Scientist: A lone tyrosine is the only aromatic residue in this binding site, which it shares with leucines, prolines, arginines and others. The target is a BadM/Rrf2 family transcriptional regulator from Spirochaetales, and the binder is a 68-residue helical minibinder.

Target sequence: MKVSSRTQFGFQILCYLALRYGGAPVQGSELATVTGTTEKYIGQIMLTLRASPLVLSSRGAQGGYYLARHPASISLYETLLALEGELPQFEPLSGFASQEFLNNSLKVMQSLLTASLANPLKAHTLEDLVRQGQQASGFGDWVI

Starting binder: MSELSEREYRFFRRHPEIHAKYYEYHREEYRKLSPEERREARRNPERLEELLDEIGREVLERLRRELQ

Predicted complex (target, then binder):
């Protein structure tokens, strides 16, 4: 199973917006700088996030992007869905096996794998992700 | 242009209950699209931007009517 680089940038963007939650909207140029990519690429990812709409946008000199909801209310499951559109899918196997139990056994395995991904993501929030990242900073000291 | 104007943004900051309705109504409108329609829009940034513009306008109009 692969998570695209686009989706990985999306998680970083959401974490940064979560850190800034409650403040002024964050400009696309700032997001590009902190994530190490281009403003154009940020804009492309943001169309996806605005569709969900996990992210909202305001116009003008003081405008930018912000989270639509508190980071503690946003599950990692819904962030993955917003960025990918759907859970990672198995390549179709059109019931190639001649014995039905083999096709059914594969479907059971696929269902178990999907649940193993989804359930932990539903149990964690964007706020949790930010907090755990800060705790793993490696300085030996944690700041509030 | 689906982005909030500065005046709309400031209004939502002062009225978080209405901002929550904007979020919910926008989410509802996007979810009316079929899975195939959503996949198609996601592959075409220009089409997705047009769709977000339409949804944004529709939701703002709905909110204005409810506030009168």
């Amino acid at each position: 199973m692969k998570v695209s680089s686009r989706t990985q940038f999306g998680f970083q963007i959401l974490c940064y917006l979560a850190l800034r939650y409650g403040g002024a909207p964050v400009q696309g140029s700032e997001l590009a700088t902190v994530t190490g990519t281009t403003e154009k690429y940020i804009g492309q990812i943001m169309l996806t996030l605005r569709a969900s709409p996990l992210v909202l946008s305001s116009r003008g000199a003081q405008g930018g992007y912000y989270l639509a909801r508190h980071p503690a209310s946003i599950s990692l499951y819904e962030t993955l869905l917003a960025l990918e559109g759907e859970l990672p899918q198995f390549e179709p196997l059109s019931g190639f096996a001649s014995q039905e139990f083999l096709n059914n056994s594969l479907k059971v395995m696929q269902s178990l794998l999907t649940a193993s991904l989804a359930n932990p993501l539903k149990a964690h929030t964007l706020e949790d992700l930010v907090r755990q990242g800060q705790q793993a900073s490696g300085f030996g000291d944690w700041v509030i | 242009m689906s982005e909030l104007s500065e005046r709309e943004y400031r209004f939502f900051r002062r009225h978080p209950e209405i901002h929550a309705k904007y979020y919910e109504y926008h989410r509802e409108e996007y979810r009316k699209l079929s899975p195939e329609e959503r996949r198609e829009a996601r592959r075409n940034p220009e089409r997705l931007e047009e769709l977000l513009d339409e949804i944004g306008r529709e939701v703002l109009e709905r909110l204005r009517r409810e506030l009168q």

How do the two fit together?

Colleague: Every structure and outcome here is computed, and none is measured. The binder's opening loop pairs its backbone with target S57 and R59. Its first two helices meet that tyrosine, Y66, and the second also covers target L56 and P53. The third reaches target E86, and the fourth rests on target L47, R50 and A51. Each candidate is compared with the template, meaning the best design so far.

Scientist: In the binder's first helix, R13 hydrogen-bonds to the backbone of target G22. What does R13H do?

Colleague: It is predicted to be damaging, so the template keeps arginine. Histidine lies against target Y66 and gives up the bond to G22, while the opening loop loses bonds to target R50 and S57. The shorter side chain probably cannot reach the target's glycine loop.

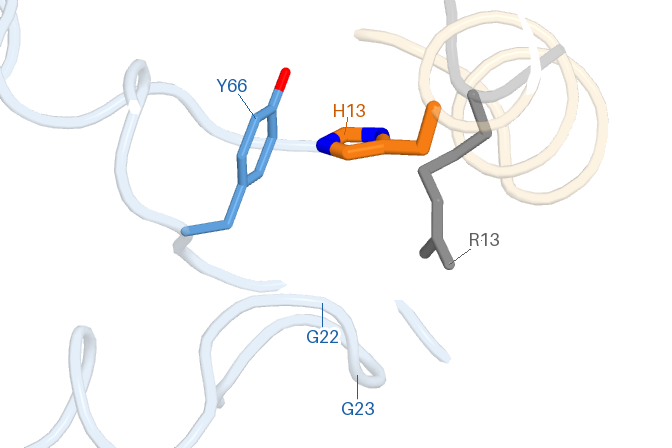
R13H near target G22, G23 and Y66, with the old side chain gray, the new one orange and target residues blue. Throughout, dashed lines are the polar contacts of just the one model drawn; the discussion ignores those that don't recur across predictions.

Scientist: Binder L4, in the opening loop, touches target S58 and makes backbone hydrogen bonds with S57 and R59. How does L4V fare?

Colleague: The prediction is that it is severely damaging, and it is dropped. Valine keeps those contacts, but binder Y9 loses its hold on target S58, and binder S2 its bond to target R50. A shorter, beta-branched side chain may support its neighbours less well.

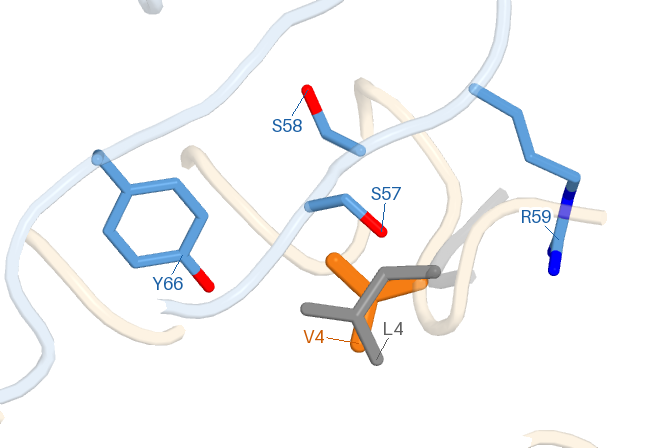
L4V beside target S57, S58, R59 and Y66.

Scientist: Next door, binder S5 only grazes target R59. What about S5T?

Colleague: That mutation is predicted to be tolerated, with no real change, so serine stays. Threonine makes no consistent contact with the target, and binder E3 loses a backbone bond to target R59. Another small hydroxyl side chain seems to serve about equally well.

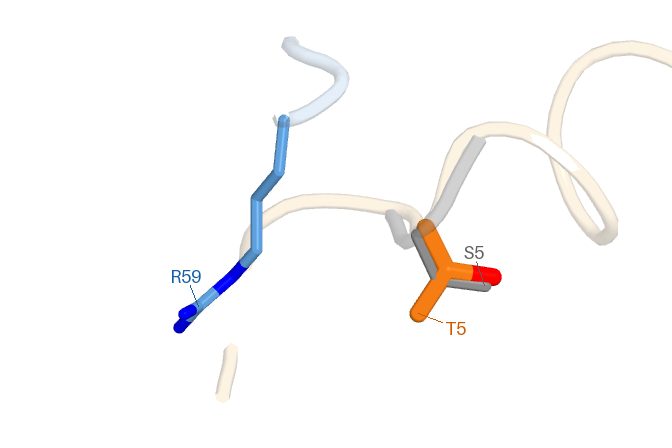
S5T next to target R59.

Scientist: And S5R, replacing that same serine at the edge of target R59?

Colleague: It comes out as severely damaging in the prediction and is set aside. The binder can no longer be placed reliably, so there are no new contacts to describe. Repulsion from target R59 or the added bulk could be responsible, but both are guesses.

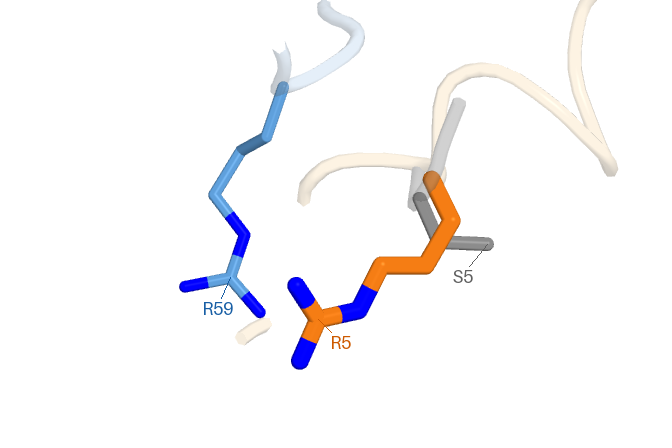
S5R with target R59.

Scientist: Back at binder L4, whose side chain rests on target S58, what happens with L4F?

Colleague: This candidate is predicted to be advantageous and becomes the template. Phenylalanine preserves the backbone pairing with target S57 and R59 and covers L56 as well as S58. The loop also resettles, with binder M1 bonding through its backbone to target R50 and binder S2 lying against target S57 and S58. The larger ring likely fills hydrophobic space that leucine leaves open.

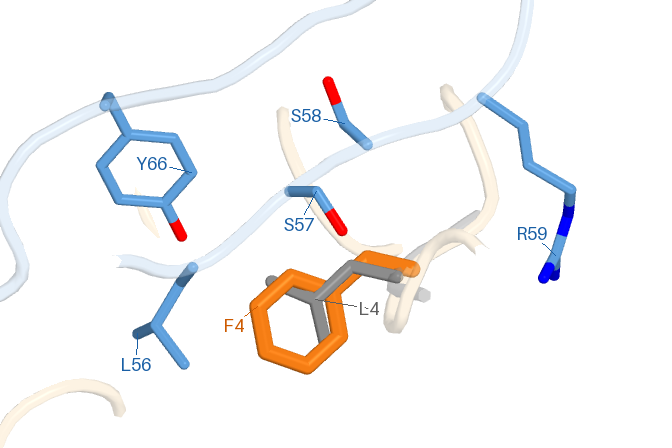
L4F among target L56, S57, S58, R59 and Y66.

Scientist: In the fourth helix, binder L52 sits against target L47, R50 and A51. What is the effect of L52M?

Colleague: It is predicted to be highly damaging, and leucine remains. Of those three target residues, methionine touches only A51. Both side chains are hydrophobic, so shape probably matters, with branched leucine spanning a patch that the flexible, linear methionine does not.

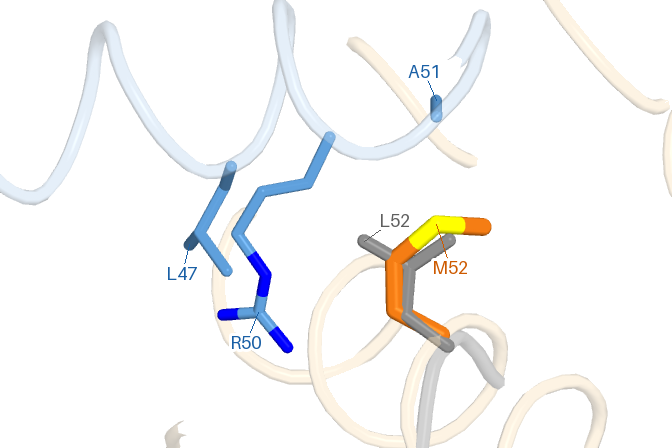
L52M facing target L47, R50 and A51.

Scientist: Binder S5 still just brushes target R59. How does S5E compare?

Colleague: Strongly damaging, by the prediction, so it is not kept. Glutamate lies against target R59 without forming a salt bridge, and binder S2 loses its backbone bond to that arginine. Since both charges fare badly while threonine is tolerated, the position seems to need a small side chain.

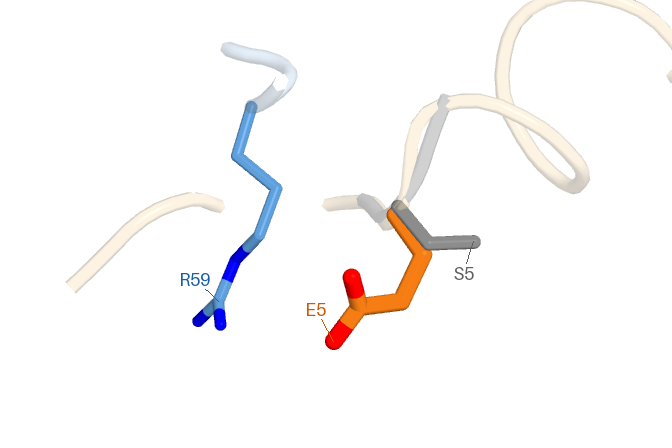
S5E alongside target R59.

Scientist: Binder Y23, in the second helix, contacts target P53, A68 and R69, and hydrogen-bonds to R69. What does Y23V bring?

Colleague: The mutation is predicted to be advantageous, and it joins F4 in the template. Valine keeps target P53 and A68 but lets go of R69, which now has the like charge of binder R27 nearby. The contacts do not explain the gain, though a compact nonpolar group may sit more easily between the proline and alanine.

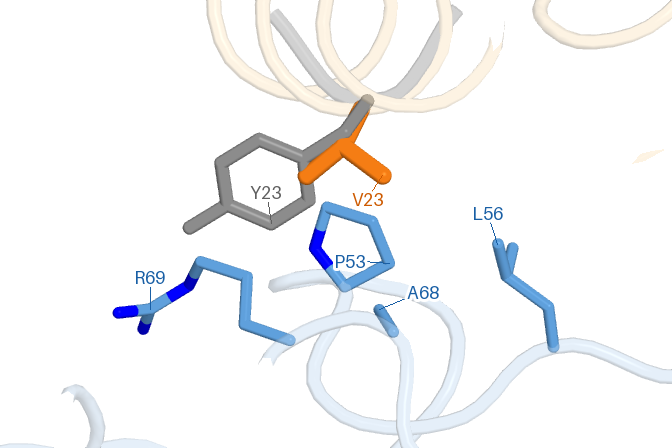
Y23V with target P53, L56, A68 and R69.

Scientist: In this template, binder E3 forms a salt bridge with target R50, touches L56 and makes several hydrogen bonds with S57. What follows from E3S?

Colleague: Serine is predicted to be tolerated, with no advantage, so E3 stays. It hydrogen-bonds to target S57, lies along S57 through R59, and bonds to R59 through its backbone. Those contacts may offset the lost salt bridge.

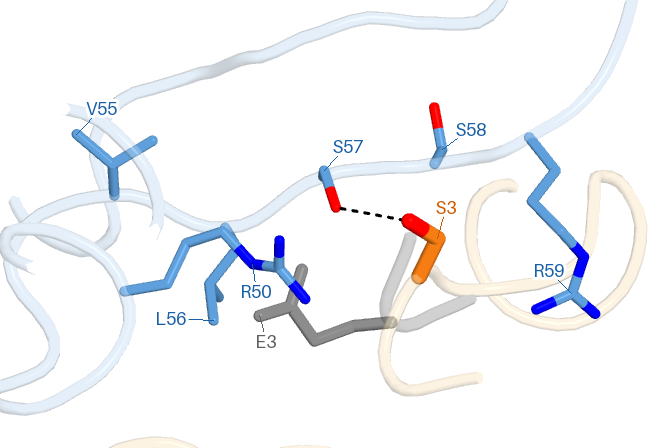
E3S near target R50 and the stretch from V55 to R59.

Scientist: Binder L48, in the fourth helix, leans on target L47. What about L48N?

Colleague: The prediction calls it damaging, and the template is unchanged. Asparagine makes only glancing contact with target L47 and T48. A short polar amide is probably a poor substitute for one leucine covering another.

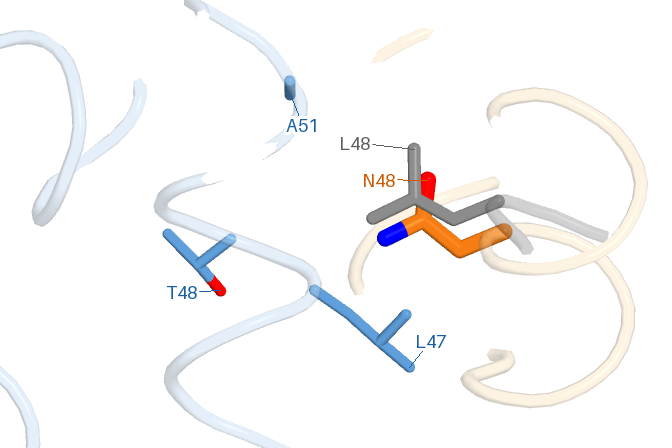
L48N opposite target L47, T48 and A51.

Scientist: Binder R27, in the second helix, puts a positive charge near target R69. How does R27N turn out?

Colleague: It is predicted to be neutral and is not adopted. Asparagine removes that charge and hydrogen-bonds to the backbone of target S52, while binder H26 gains a bond to the backbone of target A51. Perhaps the repulsion is weak, and the new bonds merely replace bonds to water.

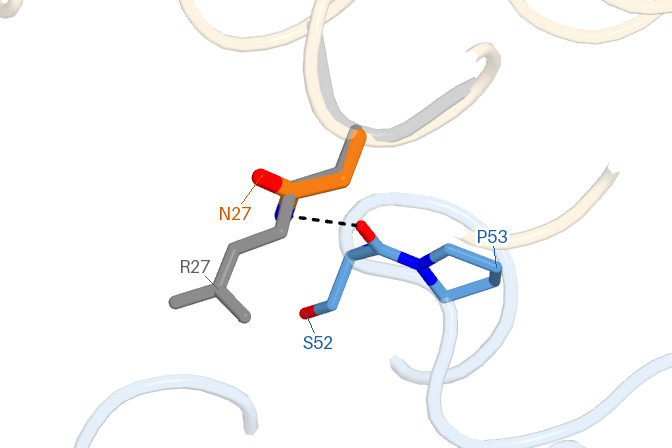
R27N beside target S52 and P53.

Scientist: Binder P45, in the fourth helix, has only marginal contact with target L47. What does P45R do?

Colleague: This one is predicted to be severely damaging, so proline stays. No dependable arrangement of the complex emerges, which leaves the cause uncertain. Proline may help set the start of that helix, or a long charged side chain may be unwelcome near target L47.

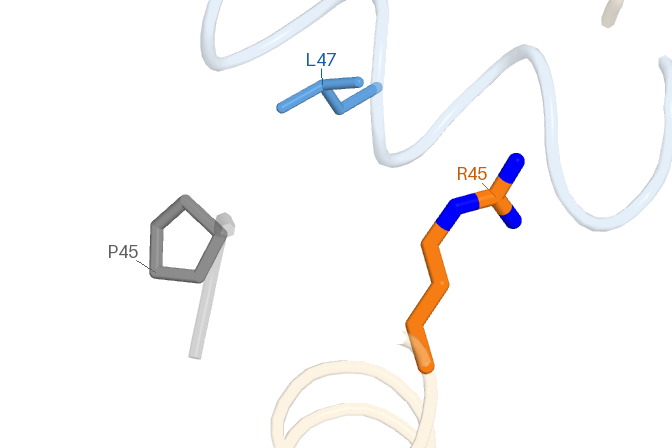
P45R near target L47, with the candidate laid onto the template's pose.

Scientist: Returning to binder E3, with its salt bridge to target R50 and bonds to S57, what about E3A?

Colleague: Alanine is predicted to be tolerated, about level with the template, which keeps glutamate. It lies along target S57 through R59 and bonds to R59 by its backbone, while binder S2 loses contacts there. Together with E3S, this suggests the loop can follow the target without a particular side chain at this position.

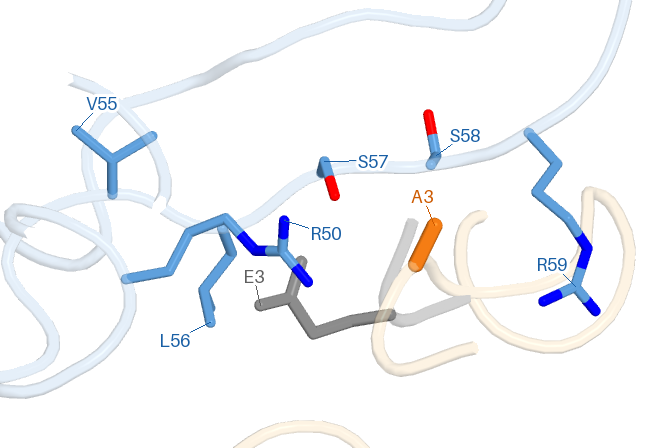
E3A with target R50 and V55 through R59.

Scientist: Binder E6, in the first helix, skims target R59, G60 and Q62. How does E6A fare?

Colleague: No appreciable change is predicted, and the mutation is not carried forward. Alanine retains just a faint contact with target R59. The glutamate apparently contributes little, despite the opposite charge nearby.

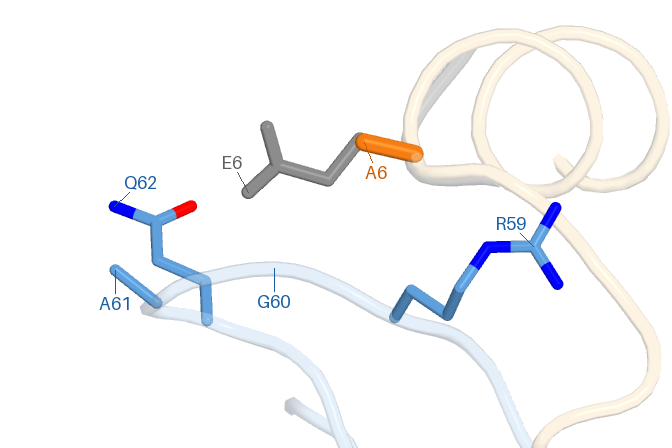
E6A next to target R59, G60, A61 and Q62.

Scientist: What happens with L48R, again replacing the binder leucine that covers target L47?

Colleague: It is predicted to be highly damaging, and L48 remains. Arginine still touches target L47 and adds a hydrogen bond to T48, but binder R39 loses its salt bridge to target E86, and binder R42 its bond to the backbone of target A82. Taken with L48N, that points to a need for a nonpolar side chain, and the long arginine may also disturb how the third helix sits.

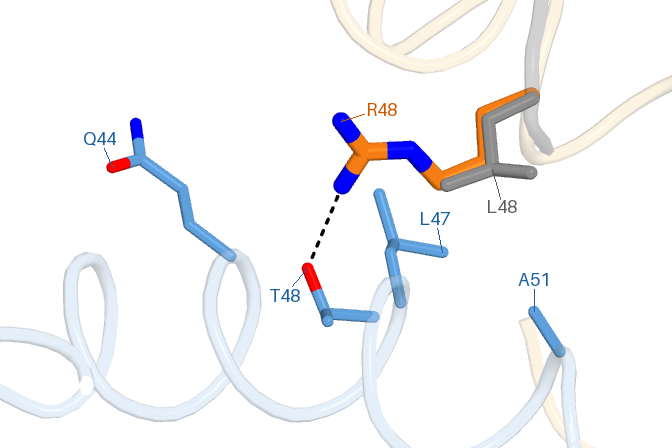
L48R among target Q44, L47, T48 and A51.

Scientist: Binder F4 covers target L56 and S58 while its backbone pairs with S57 and R59. What is the result of F4N?

Colleague: The prediction is strongly damaging, so the template keeps phenylalanine. Asparagine preserves the backbone pairing and hydrogen-bonds to target Y66, but it leaves L56 and S58, and binder M1 and S2 lose contacts too. Across the residues seen at this position, hydrophobic bulk appears to matter more than an extra hydrogen bond.

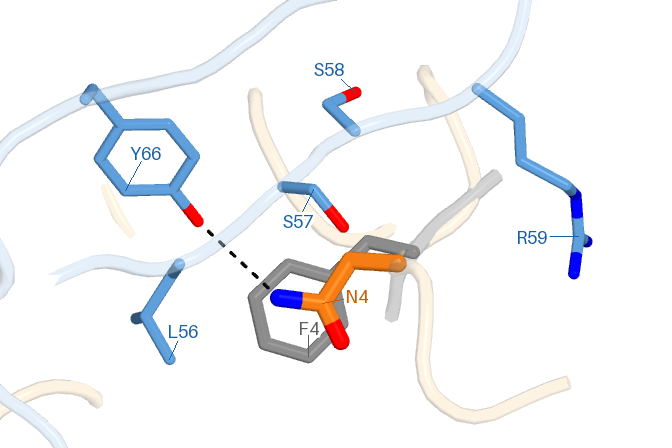
F4N beside target L56 through R59 and Y66.

Scientist: Binder R13 now hydrogen-bonds to the backbones of target G22 and G23. What about R13K?

Colleague: Lysine is predicted to be tolerated, without a gain, and arginine stays. It only grazes target G22, so those hydrogen bonds look dispensable. The trouble with histidine may therefore lie in its ring shape or its weaker tendency to carry a positive charge.

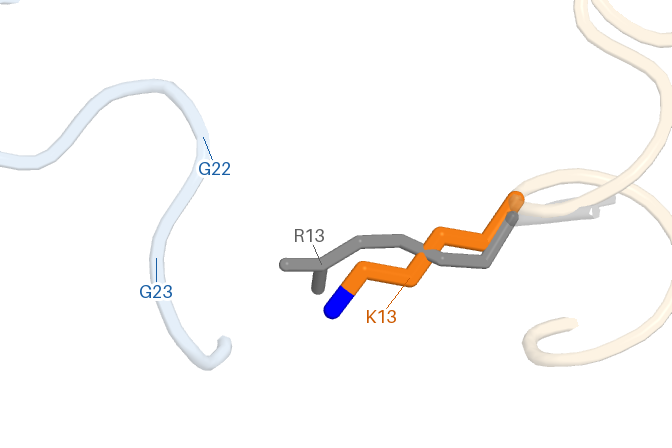
R13K near target G22 and G23.

Scientist: Binder Y30, in the second helix, rests on target A51. How does Y30M compare?

Colleague: The two are predicted to be about equal, so the mutation is tolerated but not kept. Methionine still covers target A51, although binder V23 loses touch with target A68 and binder D53 loses a salt bridge to target R50. Covering that alanine does not seem to require an aromatic ring.

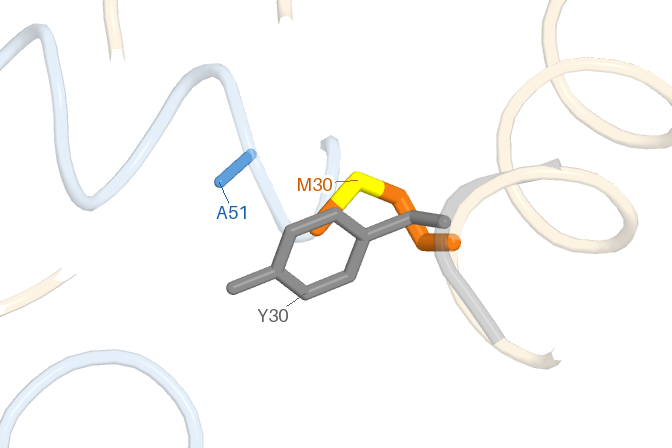
Y30M facing target A51.

Scientist: Which design comes out best overall?

Colleague: The one carrying L4F+Y23V. It is predicted to be far better than the starting binder, and its interface is modelled with confidence.

Final binder: MSEFSEREYRFFRRHPEIHAKYVEYHREEYRKLSPEERREARRNPERLEELLDEIGREVLERLRRELQ

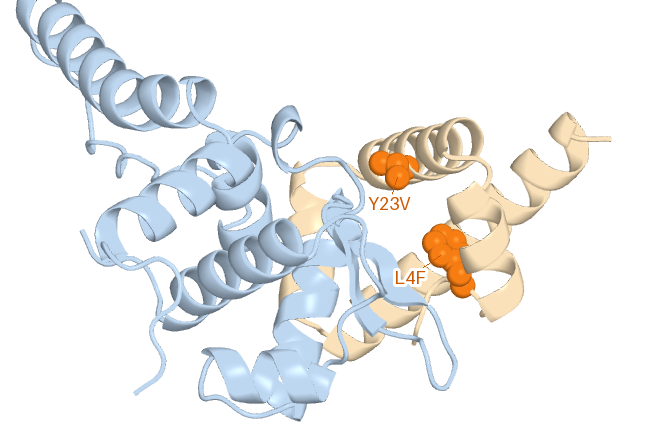
The whole final complex, with the target pale blue, the binder pale orange and the side chains from L4F+Y23V as orange spheres.

Scientist: So what does this target want from a binder?

Colleague: The predictions favor an opening loop whose backbone pairs with target S57 and R59, with a large hydrophobic residue at binder position 4, phenylalanine being the best seen, over target L56 and S58. They favor compact valine at binder position 23 against target P53 and A68, and leucines at binder positions 48 and 52 on the patch around target L47. Binder Y9, H19, Y22, H26, R39 and R42 also line the interface, though no candidate tests them.

There is more freedom at binder positions 3, 6 and 27, while position 30 accepts methionine and position 13 lysine, but none of these changes brings a predicted gain. The things to avoid in the binder are a small or polar residue at 4, a long charged one at 5, histidine at 13, arginine in place of P45, a polar or charged residue at 48, and methionine at 52. Overall, the predictions favor well-fitted nonpolar contacts over added hydrogen bonds or charges.